The surface that the binder covers on UPF0225 protein NCTC10699_02324, from Pseudomonadota, is formed by several strands and the helices and loops beside them, and mixes aromatic side chains with polar ones. The binder is a 78-residue minibinder. All structures and binding effects described here are computed estimates that await experimental confirmation.

Target sequence: MSRITLKSTTLCPCQSGLHYGECCGQYHQQTHVPSAEALMRSRYCAFILHDIDYIIRTTAPAQQHLLDAQALSDWAQSTQWIGLEIVQNQTALSPKTAPIQHSRVAFNAFFMQQNQRQVHHENSLFVQIDGVWYFVDPTVPLPSNKQPCLCGSGKKFKHCCGGFLT

Starting binder sequence: DDDDDDKYILKQLEFLDKNQDKLSFEFGYPHYVAYKKIKKYYKKFSKKTKKKYLKLAEKIFKKKYKFLYKKLKKLLNQ

In silico complex, binder last:
Amino acid sequence: MSRITLKSTTLCPCQSGLHYGECCGQYHQQTHVPSAEALMRSRYCAFILHDIDYIIRTTAPAQQHLLDAQALSDWAQSTQWIGLEIVQNQTALSPKTAPIQHSRVAFNAFFMQQNQRQVHHENSLFVQIDGVWYFVDPTVPLPSNKQPCLCGSGKKFKHCCGGFLT
Amino acid sequence: DDDDDDKYILKQLEFLDKNQDKLSFEFGYPHYVAYKKIKKYYKKFSKKTKKKYLKLAEKIFKKKYKFLYKKLKKLLNQ
């Protein structure tokens, strides 16, 4: 049991310049966030705060049972993250009329290793399912290209989320 | 089930070797999962397997996750 509690008036760890309660803190009590970027920032903060339940429940529903909660917790506790920088935000990866929306957020997350600042770069894929944004985890078992997509659209994986993971 | 874990360890290391600079890796979580699996099962690895995994670990961990690489090097050289 190692969740960290922040005061709402503390500067948000995501480095938006806002206070935590007005930034990522508002989303940690719910699953609906307004954008893929807001979700990414809130997941970064959740990881720093060791809120693994938030990490799991904001991952695509079909993938949640594939995550290792203890490994996530151990990793979060062993890593000192010290900053976040948004590099690029690509909304509208799909036609507006598509029933499932995708977005990418590229970011740099900074951490300390042996008293040196290191950079972890991600270009994360997000999917909006029934109005709710989720992270798509490419590192857990994925559907085969011919099987239905993990998002529940009914499309083949290669023509939906799988097309954005190459 | 030991055979299934061995299959997944090699697959995971090869996936990371090929993709770690191109795809999202959840703040290094997949690297840590690979480390945990090796730590759990390394005593069962053949000498050939330990050498293979050490080469892969150097490619995957040494630059970006040096603290995990040092731990893996200790385990795989036993």
């Amino acid at each position: 049991m190692s969740r960290i509690t922040l005061k709402s008036t503390t500067l948000c760890p995501c480095q938006s310049g806002l206070h935590y309660g007005e930034c990522c803190g508002q989303y940690h009590q719910q699953t609906h966030v307004p954008s893929a970027e807001a979700l990414m920032r809130s997941r970064y903060c959740a990881f720093i705060l060791h809120d693994i339940d938030y990490i799991i429940r904001t991952t695509a529903p079909a993938q949640q049972h594939l995550l290792d909660a203890q490994a996530l917790s151990d990793w979060a506790q062993s890593t000192q993250w010290i900053g976040l920088e948004i590099v690029q935000n690509q909304t509208a990866l799909s036609p507006k009329t598509a029933p499932i929306q995708h977005s990418r957020v590229a970011f740099n997350a900074f951490f300390m290793q042996q008293n040196q600042r290191q950079v972890h770069h991600e270009n994360s894929l997000f999917v909006q399912i029934d109005g709710v944004w989720y992270f798509v985890d490419p590192t857990v078992p994925l559907p085969s290209n011919k099987q239905p997509c993990l998002c529940g659209s009914g499309k083949k994986f290669k023509h939906c989320c799988g097309g954005f993971l190459t | 089930d030991d055979d299934d874990d061995d299959k997944y360890i090699l697959k995971q290391l090869e996936f990371l070797d090929k993709n770690q600079d191109k795809l999202s890796f959840e703040f290094g979580y997949p690297h840590y999962v690979a480390y945990k699996k090796i730590k759990k099962y390394y005593k069962k690895f053949s000498k050939k397997t330990k050498k293979k995994y050490l080469k892969l670990a150097e490619k995957i961990f040494k630059k970006k996750y040096k603290f995990l690489y040092k731990k893996l090097k200790k385990l795989l050289n036993q």

The first swap, Y65F, removes the hydroxyl from a binder loop tyrosine that rests on target Trp75 and hydrogen-bonds to His120. Predicted affinity rises relative to the starting binder, and the variant becomes the working design. Phe65 loses the hydrogen bond, keeps Trp75 and adds target Phe111, suggesting that this aromatic patch prefers a wholly nonpolar ring.

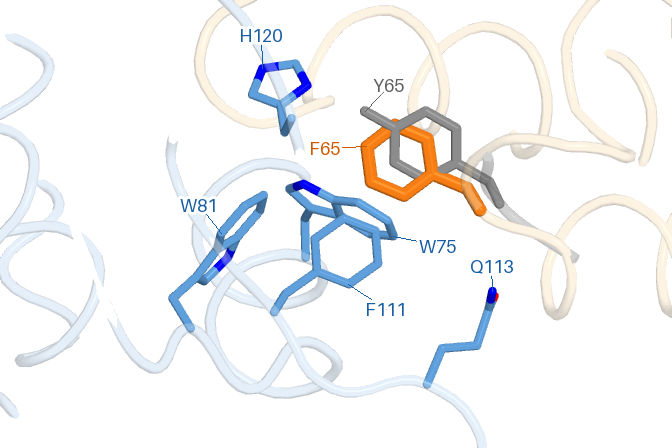
Y65F is shown near target Trp75, Phe111 and His120, with the old side chain gray, the new one orange and target residues blue. These views use one predicted model apiece and draw its polar contacts as dashes; a bond that most other predictions lack is treated as absent in the text.

L23I alters a binder loop leucine that lies against target Pro138. The variant is predicted to be affinity-lowering and is set aside. Ile23 touches target Arg104 as well as Pro138, but binder Ser24 loses its hydrogen bond to target Glu122. Branching close to the backbone may disturb the loop.

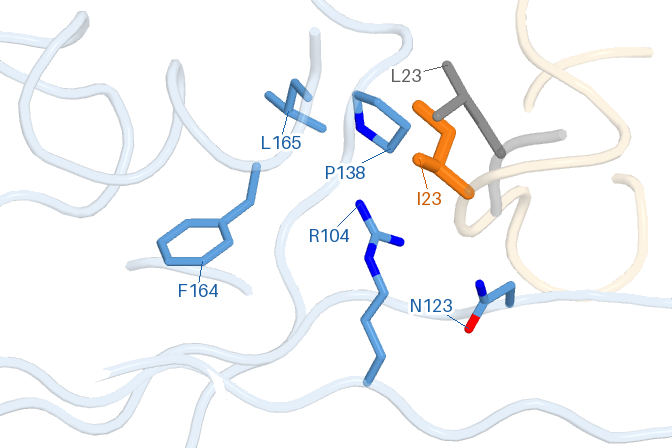
L23I is shown with target Arg104, Asn123 and Pro138.

S24G removes the neighboring side chain, which hydrogen-bonds to target Glu122 and Ser124 and contacts Phe135. The predicted effect is that binding gets stronger, and the swap is kept. Binder Gly24 and Leu23 both form backbone hydrogen bonds with the backbone of target Asn123. Glycine probably lets the loop settle against this strand.

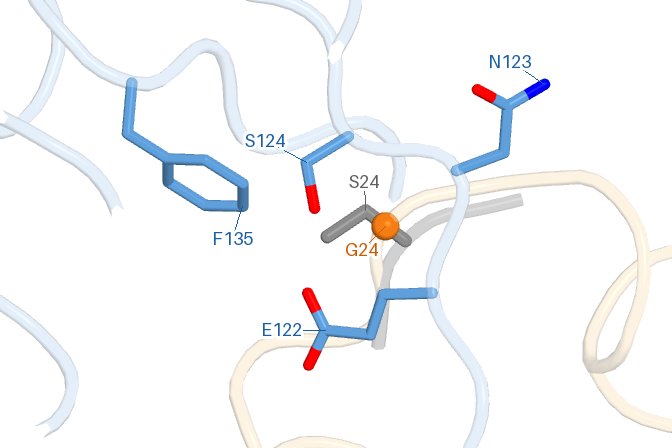
S24G is shown with target Glu122, Asn123, Ser124 and Phe135.

E26G and K36L come together. Binder Glu26, in the same loop, forms a salt bridge with target Arg43 and touches Phe135, but lies near the negative Asp137; Lys36, in the binder's second helix, grazes target Asp68, Ala71 and Asp74. In the modelled complex, the variant binds more favorably than the working design and replaces it. Gly26 retains only a backbone hydrogen bond to target Glu122, and Leu36 just reaches Ala71. Relief of charge repulsion may outweigh the lost salt bridge, though neither swap is tested alone.

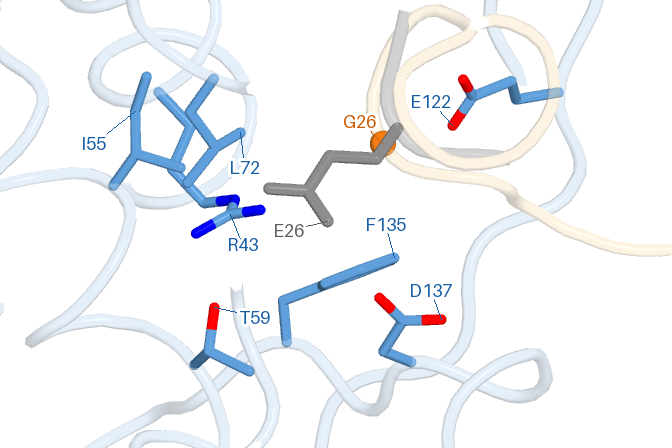
E26G is shown with target Arg43, Glu122, Phe135 and Asp137.

The next variant combines Q12E, F15L, K66N and F67Y. In the binder's first helix, Gln12 has no stable contact and Phe15 meets target Pro138 and Thr139; in its fourth, Lys66 brushes target Gln113 and Phe67 covers Trp75 and Gln113. The computed result for binding is a large loss, and the working design stands. Glu12 finds no partner, Leu15 makes only faint contact, and Asn66 and Tyr67 hydrogen-bond to target Gln113 through their backbones. Reduced packing at binder positions 15 and 67 is a plausible cause.

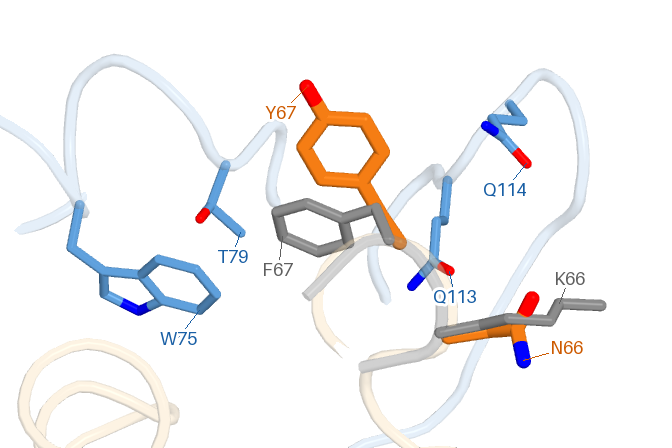
F67Y and K66N are shown with target Trp75, Thr79 and Gln113.

G24S returns serine to the position where binder glycine pairs with the backbone of target Asn123. Predicted affinity falls sharply, so glycine stays. The serine recovers its hydrogen bonds to target Glu122 and Ser124 but gives up that pairing, again suggesting that the backbone fit is worth more.

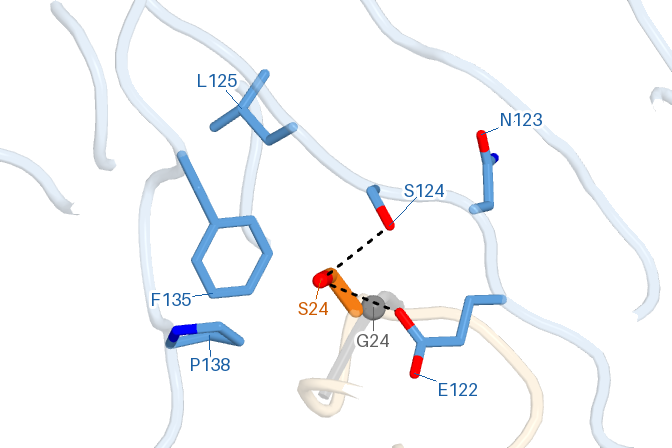
G24S is shown with target Glu122, Asn123 and Ser124.

K22D, P30A, K64R and K66P are made at once. Binder loop residue Lys22 skims target Asn123, and Pro30, in the second helix, rests on target Thr139. Binder Lys64, in the third helix, lightly touches target Phe111, Gln113 and His121, while Lys66 grazes Gln113. The variant is predicted to be affinity-enhancing, and all four swaps are carried forward. Arg64 hydrogen-bonds to target His120 and the backbone of His121, and Pro66 lies against target Gln113 and Gln118. Ala30 keeps the Thr139 contact, and Asp22 stays peripheral. The arginine's new bonds may contribute, but the credit cannot be assigned.

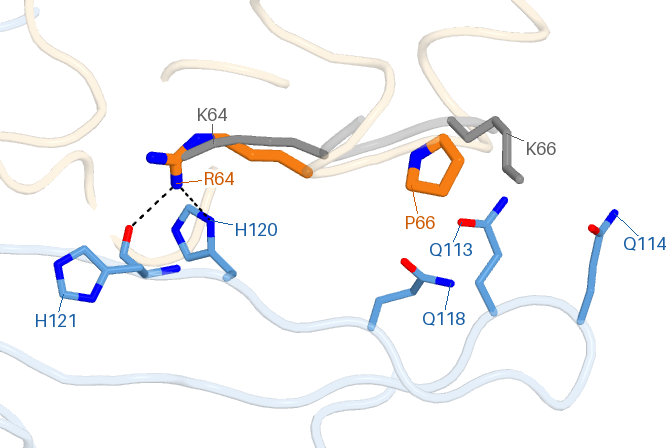
K64R and K66P are shown with target Gln113, Gln118, His120 and His121.

F27Y adds a hydroxyl to binder loop residue Phe27, which sits in a pocket of target Met40, Arg43, Tyr44, Phe47, Trp81, Phe107 and Ala109. Binding is expected to get much weaker, and the swap is dropped. The variant cannot be placed reliably on the target, so its contacts are unknown. Burying a hydroxyl in this largely nonpolar pocket would probably be costly.

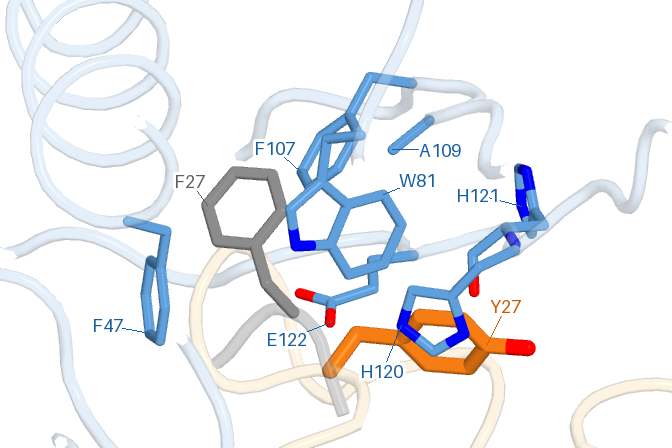
F27Y is laid onto the earlier design's pose, with target Phe47, Trp81, Phe107 and Ala109.

Q12R changes a glutamine in the binder's first helix that only grazes target Thr139. In the model, the variant binds about as favorably as the working design, which is retained. Arg12 lies against Thr139 and hydrogen-bonds to its backbone, a gain perhaps offset by the cost of immobilizing a long side chain.

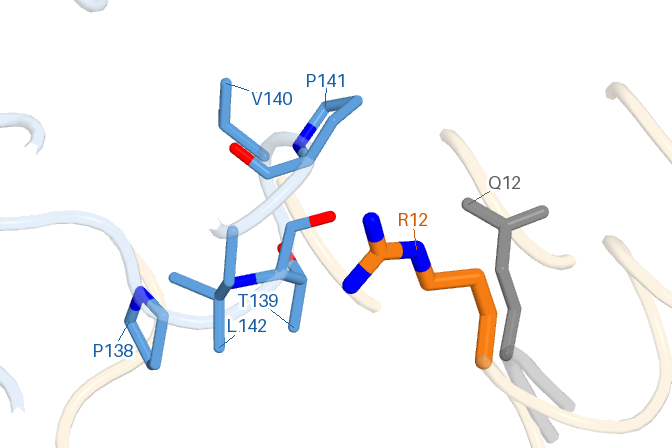
Q12R is shown with target Pro138, Thr139 and Pro141.

A34L enlarges an alanine in the binder's second helix that has no lasting target contact. The computed result for binding is parity with the working design, and alanine remains. Leu34 also makes no stable contact, which presumably explains the indifference.

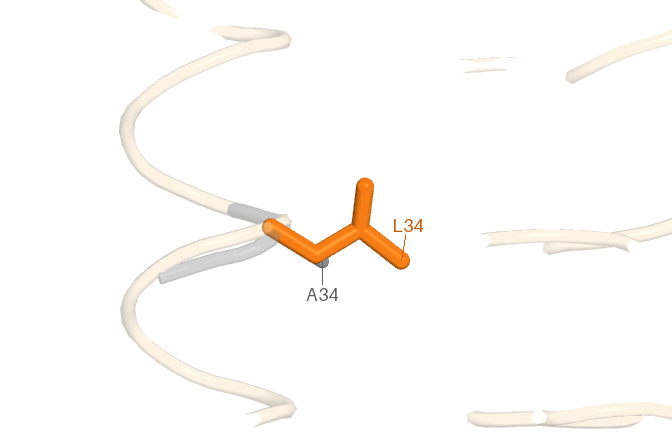
A34L is shown with no target residue close enough to be drawn.

F15I and F27W replace two binder phenylalanines, one on target Pro138 and the other in the pocket. Predicted affinity falls steeply, and neither is kept. Ile15 scarcely reaches the target. Trp27 stays in the pocket and reaches target Leu84 but loses Arg43 and Trp81, while binder Leu23 and Arg64 lose hydrogen bonds to target Asn123 and His120, respectively. The larger ring may displace the loop, although Ile15 could share the blame.

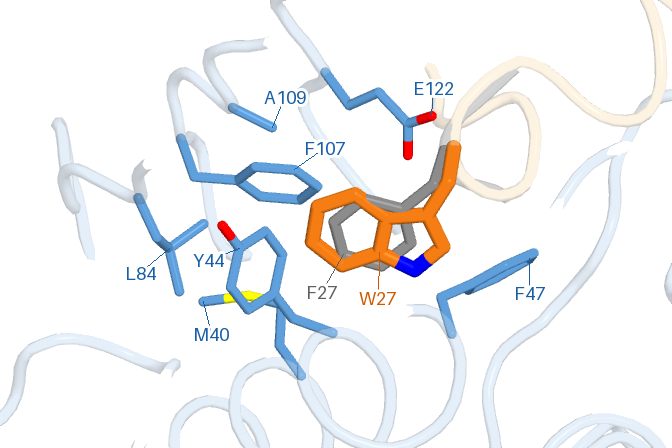
F27W is shown with target Met40, Tyr44, Phe47, Leu84 and Phe107.

Another variant carries L23K, G26N, F27I and Y32W. Binder Leu23 pairs with target Asn123 and touches Pro138 and Leu165, Gly26 bonds to target Glu122, Phe27 fills the pocket, and Tyr32, in the second helix, lies on target Ala71, Asp74 and Trp75. The combination is predicted to be strongly affinity-lowering and is discarded. No dependable bound structure emerges; loss of the pocket's ring is one possible cause among several.

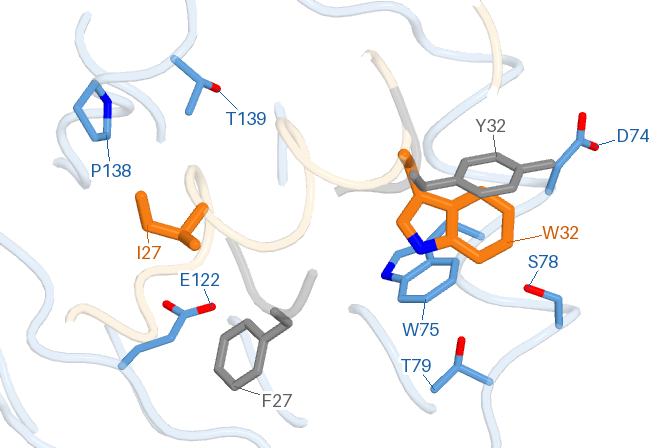
F27I and Y32W are laid onto the earlier design's pose, with target Asp74, Trp75 and Glu122.

F65Y restores the hydroxyl to binder Phe65, which now contacts target Trp75, Phe111 and His120. Binding is predicted to get much weaker, so phenylalanine stays. Tyr65 still touches Trp75 and Phe111 and hydrogen-bonds to His120, but binder Arg64 loses its own bond to that histidine, and Gly24 its pairing with target Asn123. The hydroxyl may compete with arginine, but since phenylalanine is also preferred alongside Lys64, a poorer general fit seems likely too.

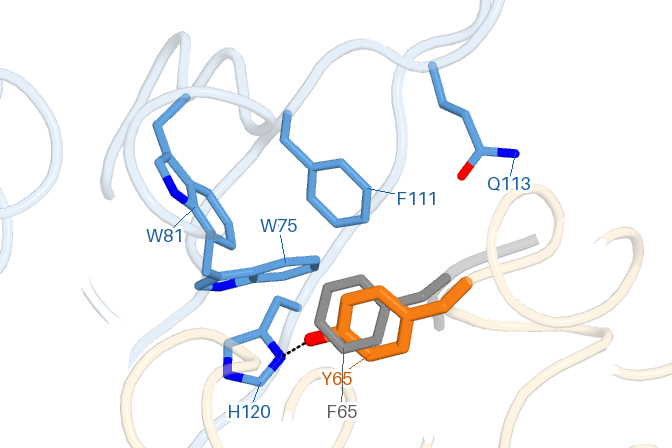
F65Y is shown with target Trp75, Phe111 and His120.

Q20K, L23M, A30I and R64A are tried together. Binder loop residue Gln20 brushes target His121, Leu23 engages Asn123, Pro138 and Leu165, Ala30 meets Thr139, and Arg64 bonds to His120 and His121. The modelled variant binds less favorably than the working design and is not adopted. Lys20 has no stable contact, Met23 preserves leucine's contacts, and Ile30 adds target Asp137. Ala64 merely grazes target Phe111, making the lost arginine bonds a reasonable but unproven explanation.

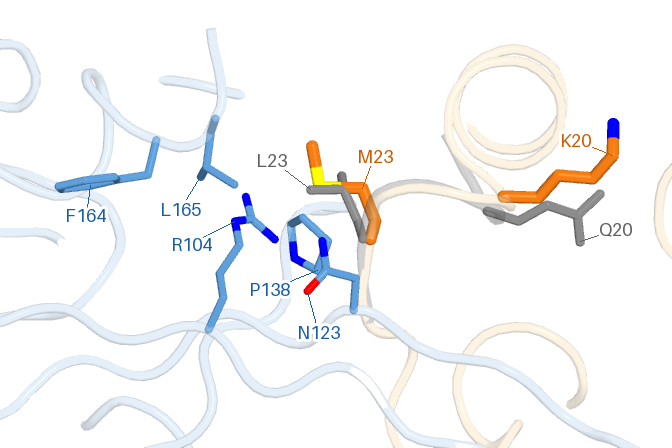
L23M and Q20K are shown with target Asn123, Pro138 and Leu165.

Q12Y places a ring where binder Gln12 skims target Thr139. The predicted result for binding is parity, and glutamine is retained. Tyr12 rests on Thr139, while binder Phe67 loses a backbone hydrogen bond to target Gln113. As with arginine, closer contact here appears to bring little.

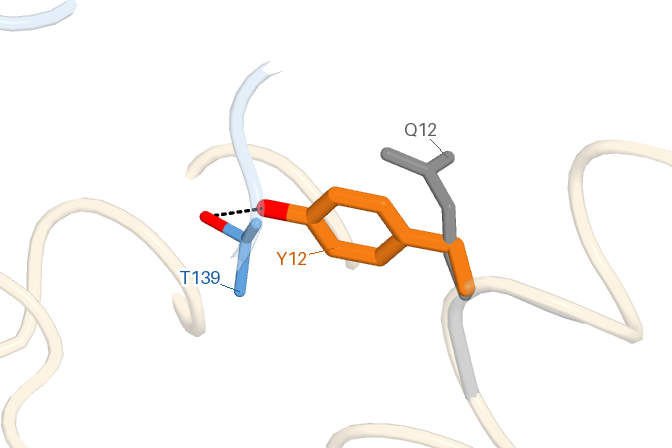
Q12Y is shown with target Thr139.

G26K adds a long, positive side chain to the binder glycine whose backbone bonds to target Glu122. Predicted affinity falls greatly, and the swap is rejected. Lys26 keeps that bond, forms a salt bridge with target Asp137, hydrogen-bonds to Thr139 and touches Leu72 and Phe135. However, binder Leu23, Phe27 and Tyr29 lose contacts with target Asn123, Met40 and Leu67, respectively. Since designs with either charge here fare worse than those with glycine, bulk may be what unsettles the loop.

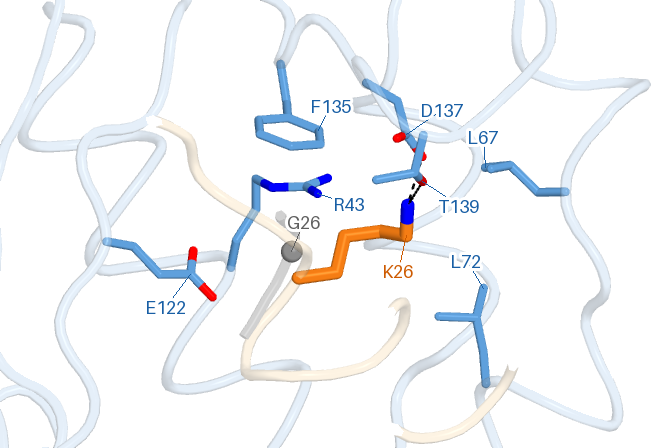
G26K is shown with target Leu72, Glu122, Phe135, Asp137 and Thr139.

P66K reverts the binder proline that lies against target Gln113 and Gln118. The variant is predicted to be affinity-preserving, and the working design keeps proline. Lys66 only just touches Gln113, which suggests that proline's packing is dispensable and that the earlier joint gain owes more to the accompanying swaps.

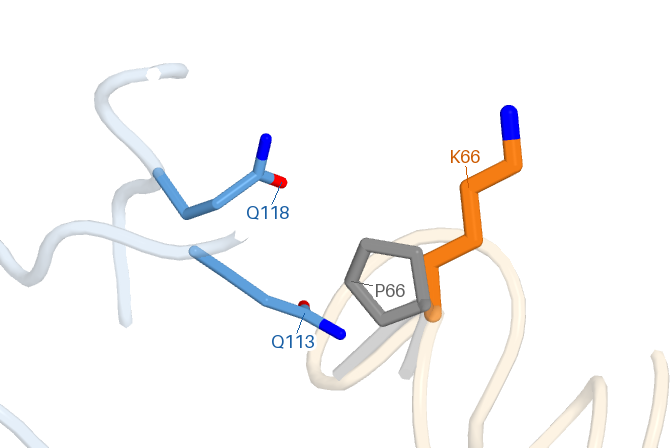
P66K is shown with target Gln113 and Gln118.

The best design overall carries K22D, S24G, E26G, P30A, K36L, K64R, Y65F and K66P. It is predicted to bind far better than the starting binder, and its interface is modelled with confidence.

Final binder sequence: DDDDDDKYILKQLEFLDKNQDDLGFGFGYAHYVAYLKIKKYYKKFSKKTKKKYLKLAEKIFKKRFPFLYKKLKKLLNQ

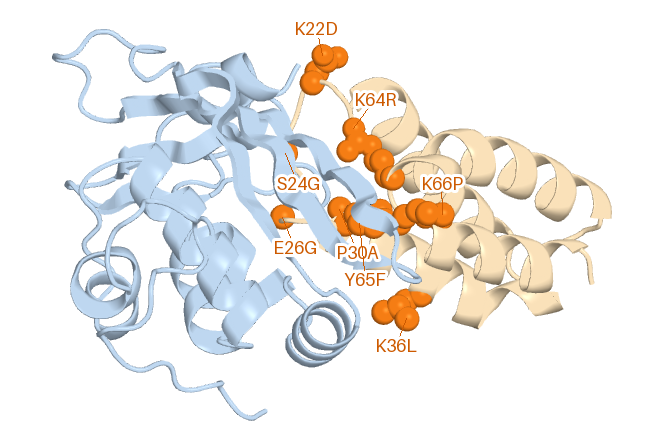
The final complex is shown with the target pale blue, the binder pale orange and side chains that differ from the start as orange spheres.

The predictions favor a binder whose loop follows target Glu122 and Asn123 closely, with leucine at position 23, glycine at 24 and 26, and phenylalanine at 27 in the nonpolar pocket. They also favor phenylalanine over tyrosine at 65, beside target Trp75 and Phe111, and probably arginine at 64 to bond with His120 and His121. Binder Phe15, Tyr29, Tyr32 and Phe67 supply further aromatic packing, though none is tested alone, whereas positions 12, 34 and 66 tolerate the single swaps tried. The changes to avoid are hydroxyls on the rings at 27 and 65, isoleucine at 23, probably any reshaping of Phe27, and side chains at 24 or 26, whose added contacts appear to come at the expense of the loop's backbone fit.